# A three-helix minibinder against Arp2/3 complex subunit 5

The target is actin-related protein 2/3 complex subunit 5 from Silurus. All structures and verdicts on binding here come from prediction, and none has been checked by experiment.

Target sequence: MTAFHVALKNPPIDSKNPAVKERAQALVLRVLTSFKSSDIEPAVKSLDKNGVDLLMKYIYRGFEKPSDNSSAILLQWHEKAFAVGGLGSIIRVLTARKSV

Starting design: SLQADLRILAEPAVKRRNLDMANRGIDSHEREKARLRKQAGKKGVKDRLRDADRIISIFNFFISIVEAQ

In silico complex, binder last:
Amino acid sequence: MTAFHVALKNPPIDSKNPAVKERAQALVLRVLTSFKSSDIEPAVKSLDKNGVDLLMKYIYRGFEKPSDNSSAILLQWHEKAFAVGGLGSIIRVLTARKSV
Amino acid sequence: SLQADLRILAEPAVKRRNLDMANRGIDSHEREKARLRKQAGKKGVKDRLRDADRIISIFNFFISIVEAQ
């Protein structure tokens, strides 16, 4: 839980360095894959609206490249994040000017 | 507001960016499915094919939202 909030606290959305963004993505992915399935929903519900939107951005970036070890857990995170953020969360991800 | 966000989503540059992202995701997972089919019978391949299809469905949903605007 603490690593989860720390990983989401300072996204590199203003950085133009791809390596910084990749390191942040890798950190978030490691944290997300460390959760048991039963802990995902409480973790999502602990976030404010901006936190849910940021989590959704990382989930979608994680979907862009197939991974044997992360797709199943990312789908579970997506389900719980969508349950909280709804269609509005998806639309805000799609309209964001800055990326993770 | 939702209305302001939907107007931004309809901008040609934003629409193109989102369609490109969604199509890249679909293409990546279609290639992963082709790779997995060569390993048919190995443990977990069926579940991984299903997960790839679910992710492709998410990207197709994005396309449907973007194109409805």

The 69-residue binder touches the target with all three helices. Helix 1 lays Leu6, Ile8 and Leu9 against the target's Ile91, Leu94 and Thr95. Helix 2 hydrogen-bonds to the target's backbone, through Arg17 and Asn18 near Leu94 and through Ser28 and His29 near Phe63. Helix 3 covers a mostly hydrophobic patch that includes the target's Tyr60, Phe63, Leu75, Leu87 and Ile90.

Each design mutates the template, meaning the best binder so far, and is compared with it.

## Binder helices 1 and 2

The first design has threonine in place of Gly25, which makes no steady contact with the target. It scores above the start and becomes the template. Thr25 packs against the target's Glu64, and binder Ile58 and Phe59 now reach the target's Tyr60. A small side chain probably fills a gap, and replacing glycine may also steady the helix.

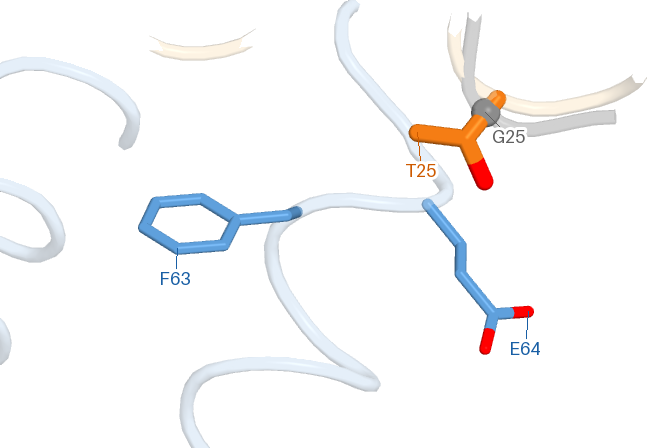
Threonine in place of Gly25 beside the target's Phe63 and Glu64, with the old residue gray, the new one orange and the target's residues blue. The close-ups each come from a single predicted structure, whose polar contacts are dashed; the discussion ignores those that don't recur across predictions.

Next come tyrosine in place of Asp5, which rests on the target's Thr95, and tryptophan in place of Met21, which only grazes the target's Glu64. The predicted gain is large, and both mutations enter the template. Tyr5 lies against the target's Ile91 and Arg92. Trp21 spans the target's Tyr60, Glu64 and Leu94 and hydrogen-bonds to Glu64. Both rings plausibly bury more surface while offering a polar group suited to charged neighbors, though their shares of the gain cannot be separated.

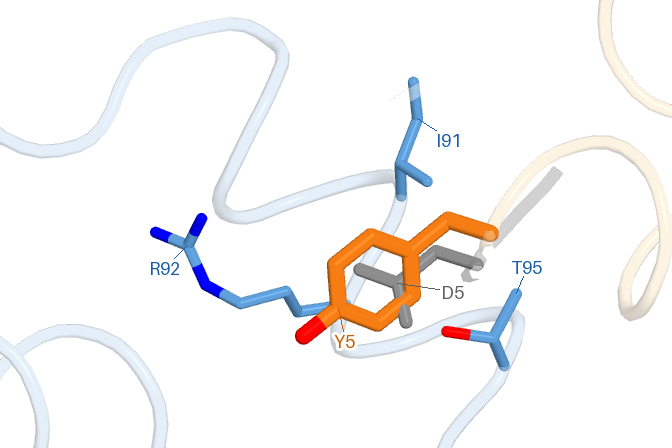
Tyrosine in place of Asp5, with the target's Ile91, Arg92 and Thr95.

## Binder Arg17 and the target's loops

Arg17 hydrogen-bonds to the target's backbone at Leu94 and Ala96, and Ser28 touches the target's Pro66. With glutamate in place of Arg17 and arginine in place of Ser28, the design is much less likely to bind, by the model. Glu17 trades the backbone bonds for salt bridges to the target's Arg97 and Lys98, while Arg28 keeps the Pro66 contact and bonds to the target's backbone at Glu64. The new polar contacts evidently fail to make up for what is lost.

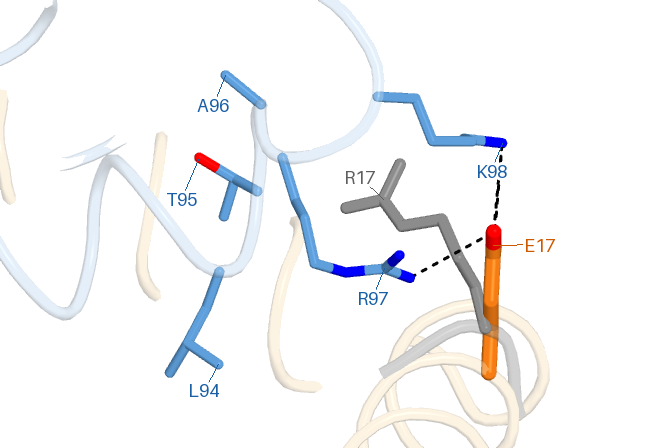
Glutamate in place of Arg17, with the target's Leu94 through Lys98.

Glutamate in place of Arg17 now stands alone, at the same site beside the target's Leu94 and Ala96. It is predicted to weaken binding, though less than the pair does. The same two salt bridges form. Exposed charge pairs compete with water and are probably worth less here than arginine's hydrogen bonds to the carbonyls where the target's helix ends.

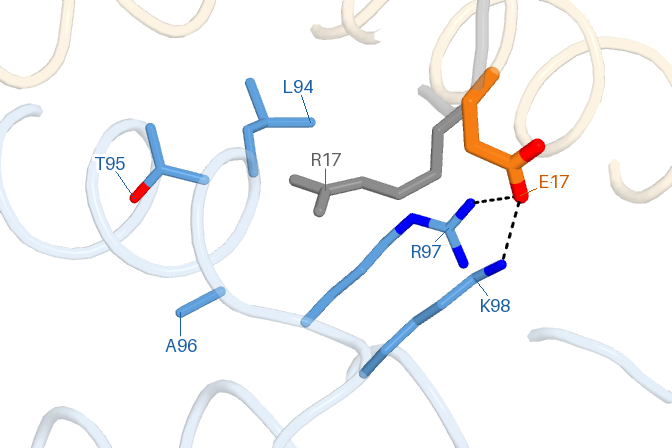
Glutamate in place of Arg17 as a single mutation, beside the target's Leu94 through Lys98.

Another design combines lysine in place of Arg17, the backbone partner, with glutamate in place of Arg48, which lies against the target's Asp68. It scores far below the template, and the model cannot place it reliably, so there are no new contacts to read. Lysine lacks arginine's broad array of hydrogen-bond donors, and Glu48 could repel the target's Asp68; either might contribute.

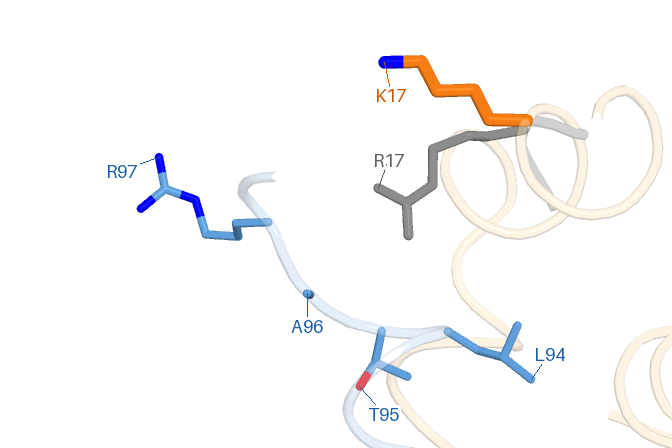
Lysine in place of Arg17, overlaid on the template's pose near the target's Leu94 through Arg97.

## Binder helix 3 and the flanking contacts

Asp51 sits against the target's Ala72 and Leu75, and Ile55 against its Phe63 and Leu75. Proline in place of Asp51 with valine in place of Ile55 brings a large predicted loss. Pro51 shifts to the target's Ser71 and Ala72. Val55 keeps its partners, but binder Ile58 comes away from the target's Phe63 and His78. Proline may distort the helix, and the shorter valine may loosen the packing.

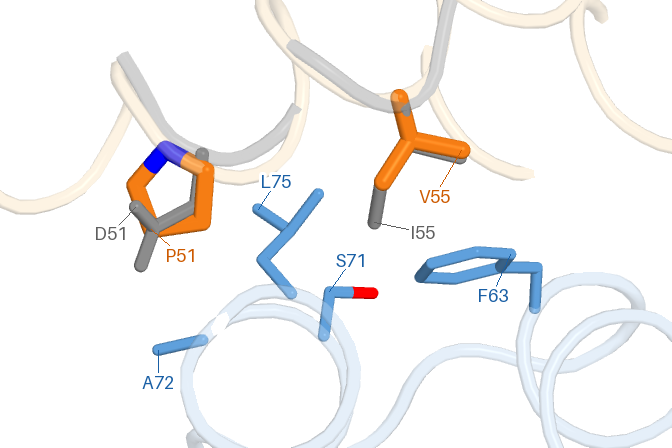
Proline in place of Asp51 and valine in place of Ile55, with the target's Phe63, Ser71, Ala72 and Leu75.

The next design takes phenylalanine in place of Thr25, which touches the target's Glu64, and tryptophan in place of Ile58, which meets the target's Phe63 and His78. The pair is predicted to be very harmful. Phe25 stays on Glu64, while Trp58 leaves Phe63 for the target's His78, Phe82 and Ile90. Binder Ile8, Leu9 and Arg17 each lose a contact, suggesting that the added bulk shifts the whole binder.

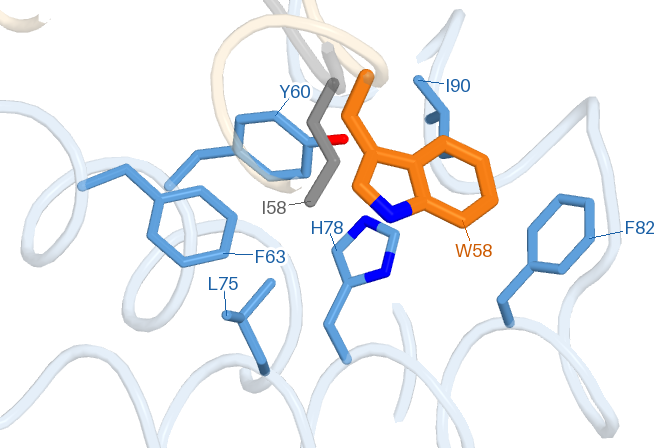
Tryptophan in place of Ile58, among the target's Tyr60, Phe63, Leu75, His78, Phe82 and Ile90.

Arginine in place of Ser28, the neighbor of the target's Pro66, returns as a single mutation. It scores below the template. Arg28 keeps that contact and again bonds to the target's backbone at Glu64, so the contacts do not explain the loss. Since this mutation and Glu17 each score lower alone, both probably contribute to their larger joint loss.

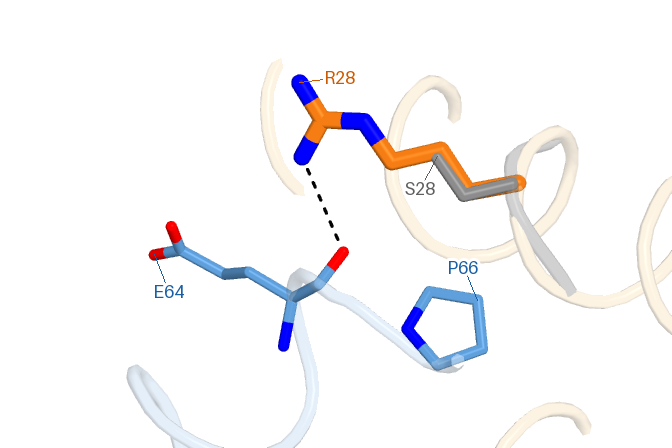
Arginine in place of Ser28, with the target's Glu64 and Pro66.

Tyr5 covers the target's Ile91 and Arg92, and Asp51 its Ala72 and Leu75. Phenylalanine in place of Tyr5 and glutamate in place of Asp51 are together predicted to weaken binding sharply. Phe5 moves from Ile91 to the target's Thr95 while keeping Arg92, and Glu51 retains both partners. The missing hydroxyl or the longer acid may matter, but such small contact changes leave the size of the loss unexplained.

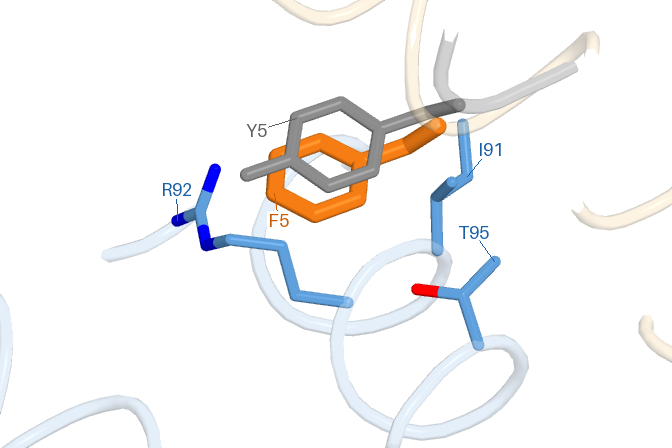
Phenylalanine in place of Tyr5, with the target's Ile91, Arg92 and Thr95.

## Along the target's Leu87 to Ala96

Methionine in place of Arg17, which bonds to the target's backbone, is paired with leucine in place of Phe61, which rests on the target's Leu87 and Ile90. By the model, this design is far less likely to bind. Met17 merely brushes the target's Arg97, and Leu61 has no lasting contact. Losing both a polar anchor and a hydrophobic one is the likely cause.

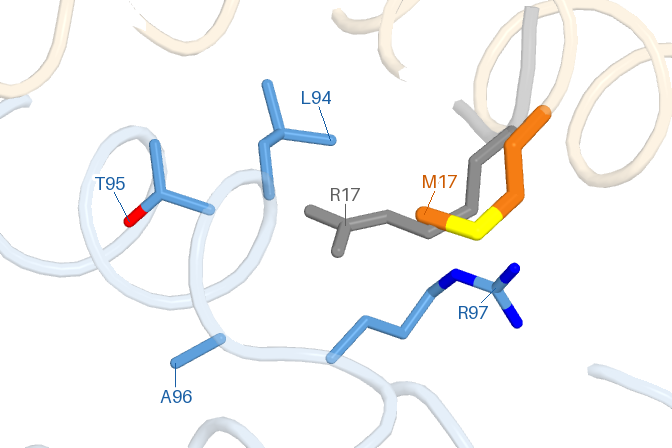
Methionine in place of Arg17, with the target's Leu94 through Arg97.

The following design has methionine in place of Leu6, now only lightly touching the target's Ile91, and serine in place of Asp51, which contacts the target's Ala72 and Leu75. A large predicted loss results. Met6 settles onto Ile91, but Ser51 only skims the target, and binder Phe62 loses the target's Leu94. Looser packing along helix 3 may outweigh the added contact.

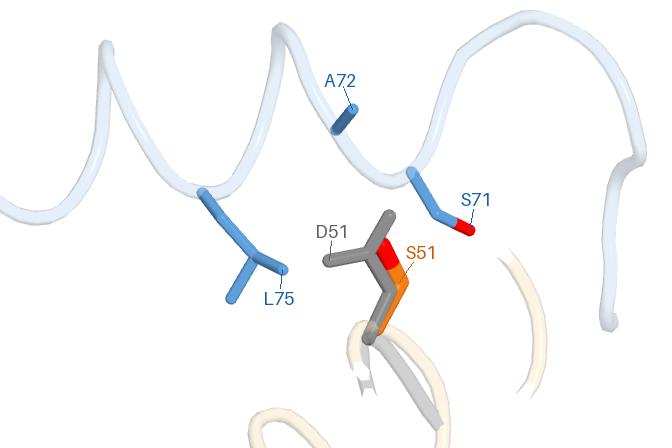
Serine in place of Asp51, with the target's Ser71, Ala72 and Leu75.

Phenylalanine in place of Arg17, at the target's Leu94 and Ala96, comes with serine in place of Arg54, which lies on the target's Leu75. The design scores well below the template. Ser54 still touches Leu75, but Phe17 hardly reaches the target's Arg97, and binder Asn18 stops packing against Leu94. A ring without hydrogen-bond donors presumably cannot do arginine's job, although Ser54 may share the blame.

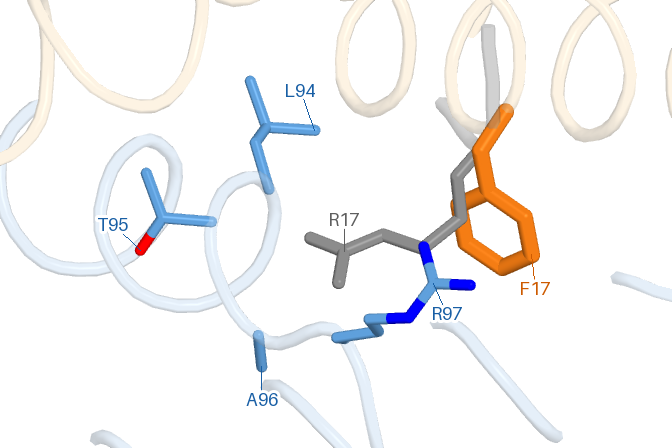
Phenylalanine in place of Arg17, with the target's Leu94 through Arg97.

Leu9 nestles against the target's Leu94 and Thr95, and Arg48 against its Asp68. Aspartate in place of Leu9 with methionine in place of Arg48 is predicted to be strongly harmful. Neither new residue holds a contact, and binder Glu11, Val14 and Arg17 turn to the target's Arg97. A charge probably suits the leucine's nonpolar site poorly, while methionine gives up the attraction to Asp68.

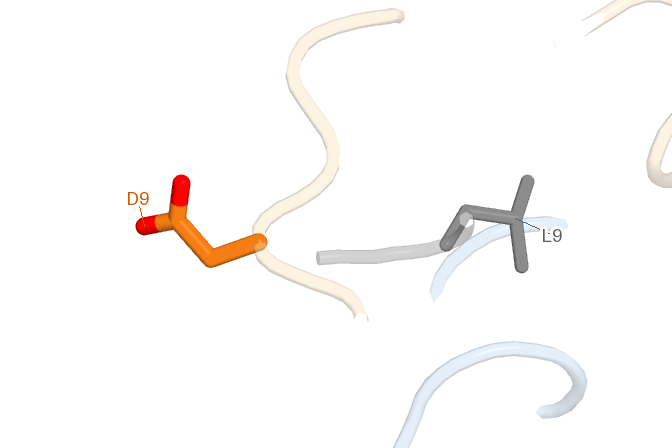
Aspartate in place of Leu9, with the template overlaid on the new pose and no target residue close enough to draw.

Next are isoleucine in place of Leu9, again at the target's Leu94 and Thr95, and proline in place of Ile65, which grazes the target's Leu87, Ile90 and Leu94. The model predicts much weaker binding. Ile9 keeps only Thr95, Pro65 makes no steady contact, and binder Arg17 loses its bond to Leu94. Proline may disrupt the end of helix 3, and isoleucine's different branching may fit less well.

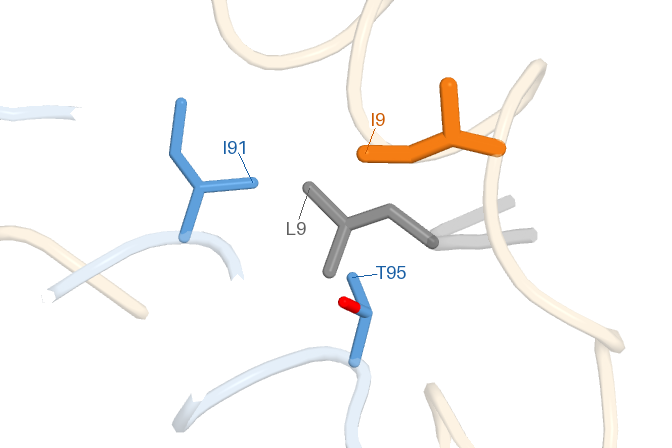
Isoleucine in place of Leu9, with the template overlaid on the new pose beside the target's Ile91 and Thr95.

## The target's aromatic patch and the binder's N-terminus

Ile58 meets the target's Phe63 and His78, and Phe62 its Tyr60, Ile90 and Leu94. Methionine in place of Ile58 with tryptophan in place of Phe62 is predicted to be harmless but about level with the template, which stays. Met58 keeps both partners and adds Tyr60. Trp62 hydrogen-bonds to Tyr60 and covers the target's Leu87, Ile90, Ile91 and Leu94, while binder Phe61 loses Leu87. The patch seems to accept another hydrophobic arrangement without rewarding it.

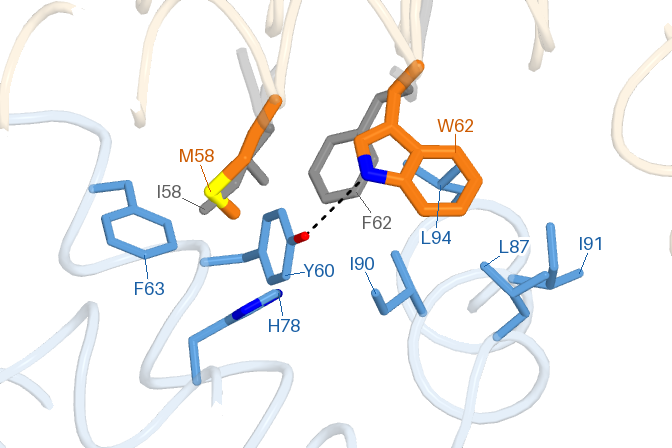
Methionine in place of Ile58 and tryptophan in place of Phe62, among the target's Tyr60, Phe63, His78, Leu87, Ile90, Ile91 and Leu94.

Phenylalanine in place of His29 alters a residue that bonds to the target's backbone at Phe63 and touches its Pro66. This single mutation gives a large predicted loss. Phe29 packs on both residues but cannot make the hydrogen bond, which suggests that histidine's polar ring matters more than extra nonpolar contact.

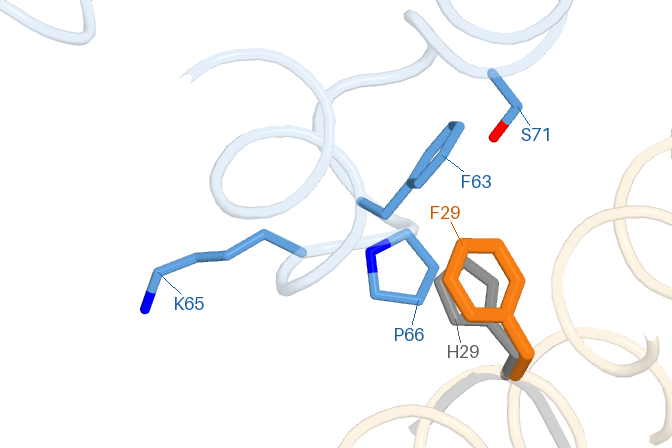
Phenylalanine in place of His29, with the target's Phe63, Lys65, Pro66 and Ser71.

Alanine in place of Leu6, on the fringe of the target's Ile91, accompanies phenylalanine in place of Ile55, which fits against the target's Phe63 and Leu75. The design scores far below the template, and no trustworthy placement emerges. The ring may crowd a snug site, though an effect of Ala6 cannot be excluded.

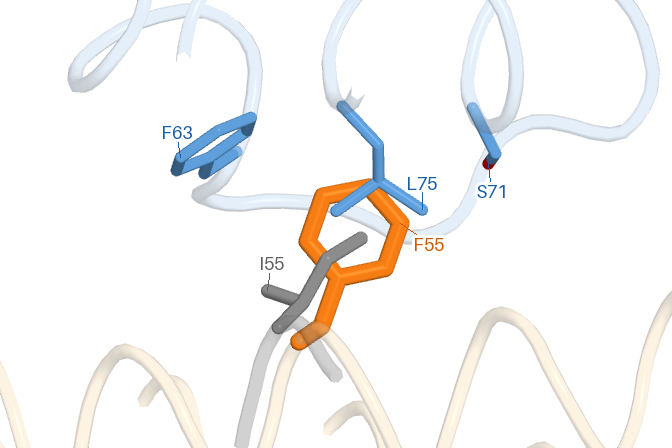
Phenylalanine in place of Ile55, with the target's Phe63, Ser71 and Leu75.

Glutamate in place of Gln3 changes a residue with no steady target contact. Predicted binding is essentially unchanged, and the template stays. Glu3 also remains clear of the target, so its charge probably has little to act on.

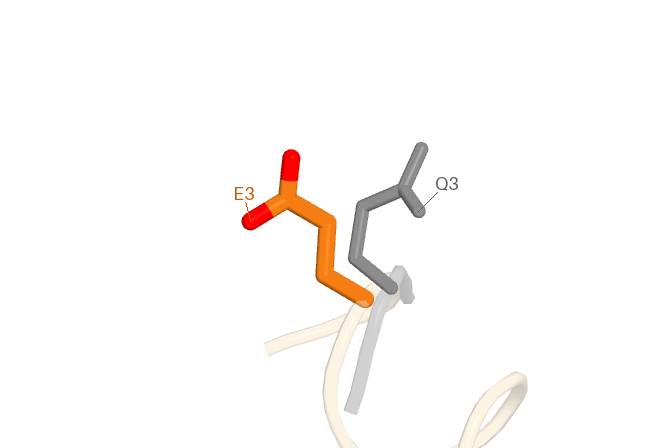
Glutamate in place of Gln3, with no target residue near enough to draw.

## What this target wants

The best design carries Tyr5, Trp21 and Thr25. It scores far above the start, and its modelled interface is confident.

Final design: SLQAYLRILAEPAVKRRNLDWANRTIDSHEREKARLRKQAGKKGVKDRLRDADRIISIFNFFISIVEAQ

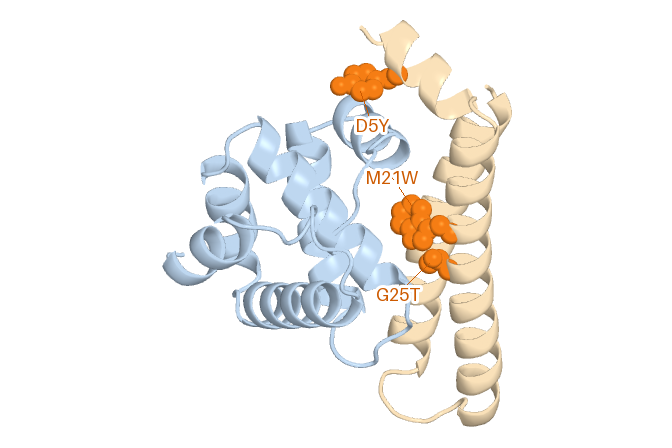
The final complex, with the target pale blue, the binder pale orange and the side chains that differ from the start as orange spheres.

The predictions favor a hydrophobic center. Binder Ile55, Ile58, Phe59, Phe61 and Phe62 cover the target's patch around Tyr60, Phe63, Leu75 and Ile90, with the Met58 and Trp62 pair an even trade, and binder Leu9 covers Leu94 and Thr95. Around this center, they favor a small threonine at binder position 25 and, as a pair, tyrosine at 5 and tryptophan at 21.

They also favor side chains that hydrogen-bond to the target's backbone: arginine at binder position 17 and histidine at 29. Single mutations argue against glutamate at 17, phenylalanine at 29 and arginine at 28. Paired mutations suggest, less firmly, keeping binder Arg48 and Asp51 and avoiding proline in helix 3, a charge at 9, a smaller residue at 61 and bulky rings at 25, 55 or 58. Added contacts alone do not ensure a predicted gain, especially when they displace a backbone hydrogen bond.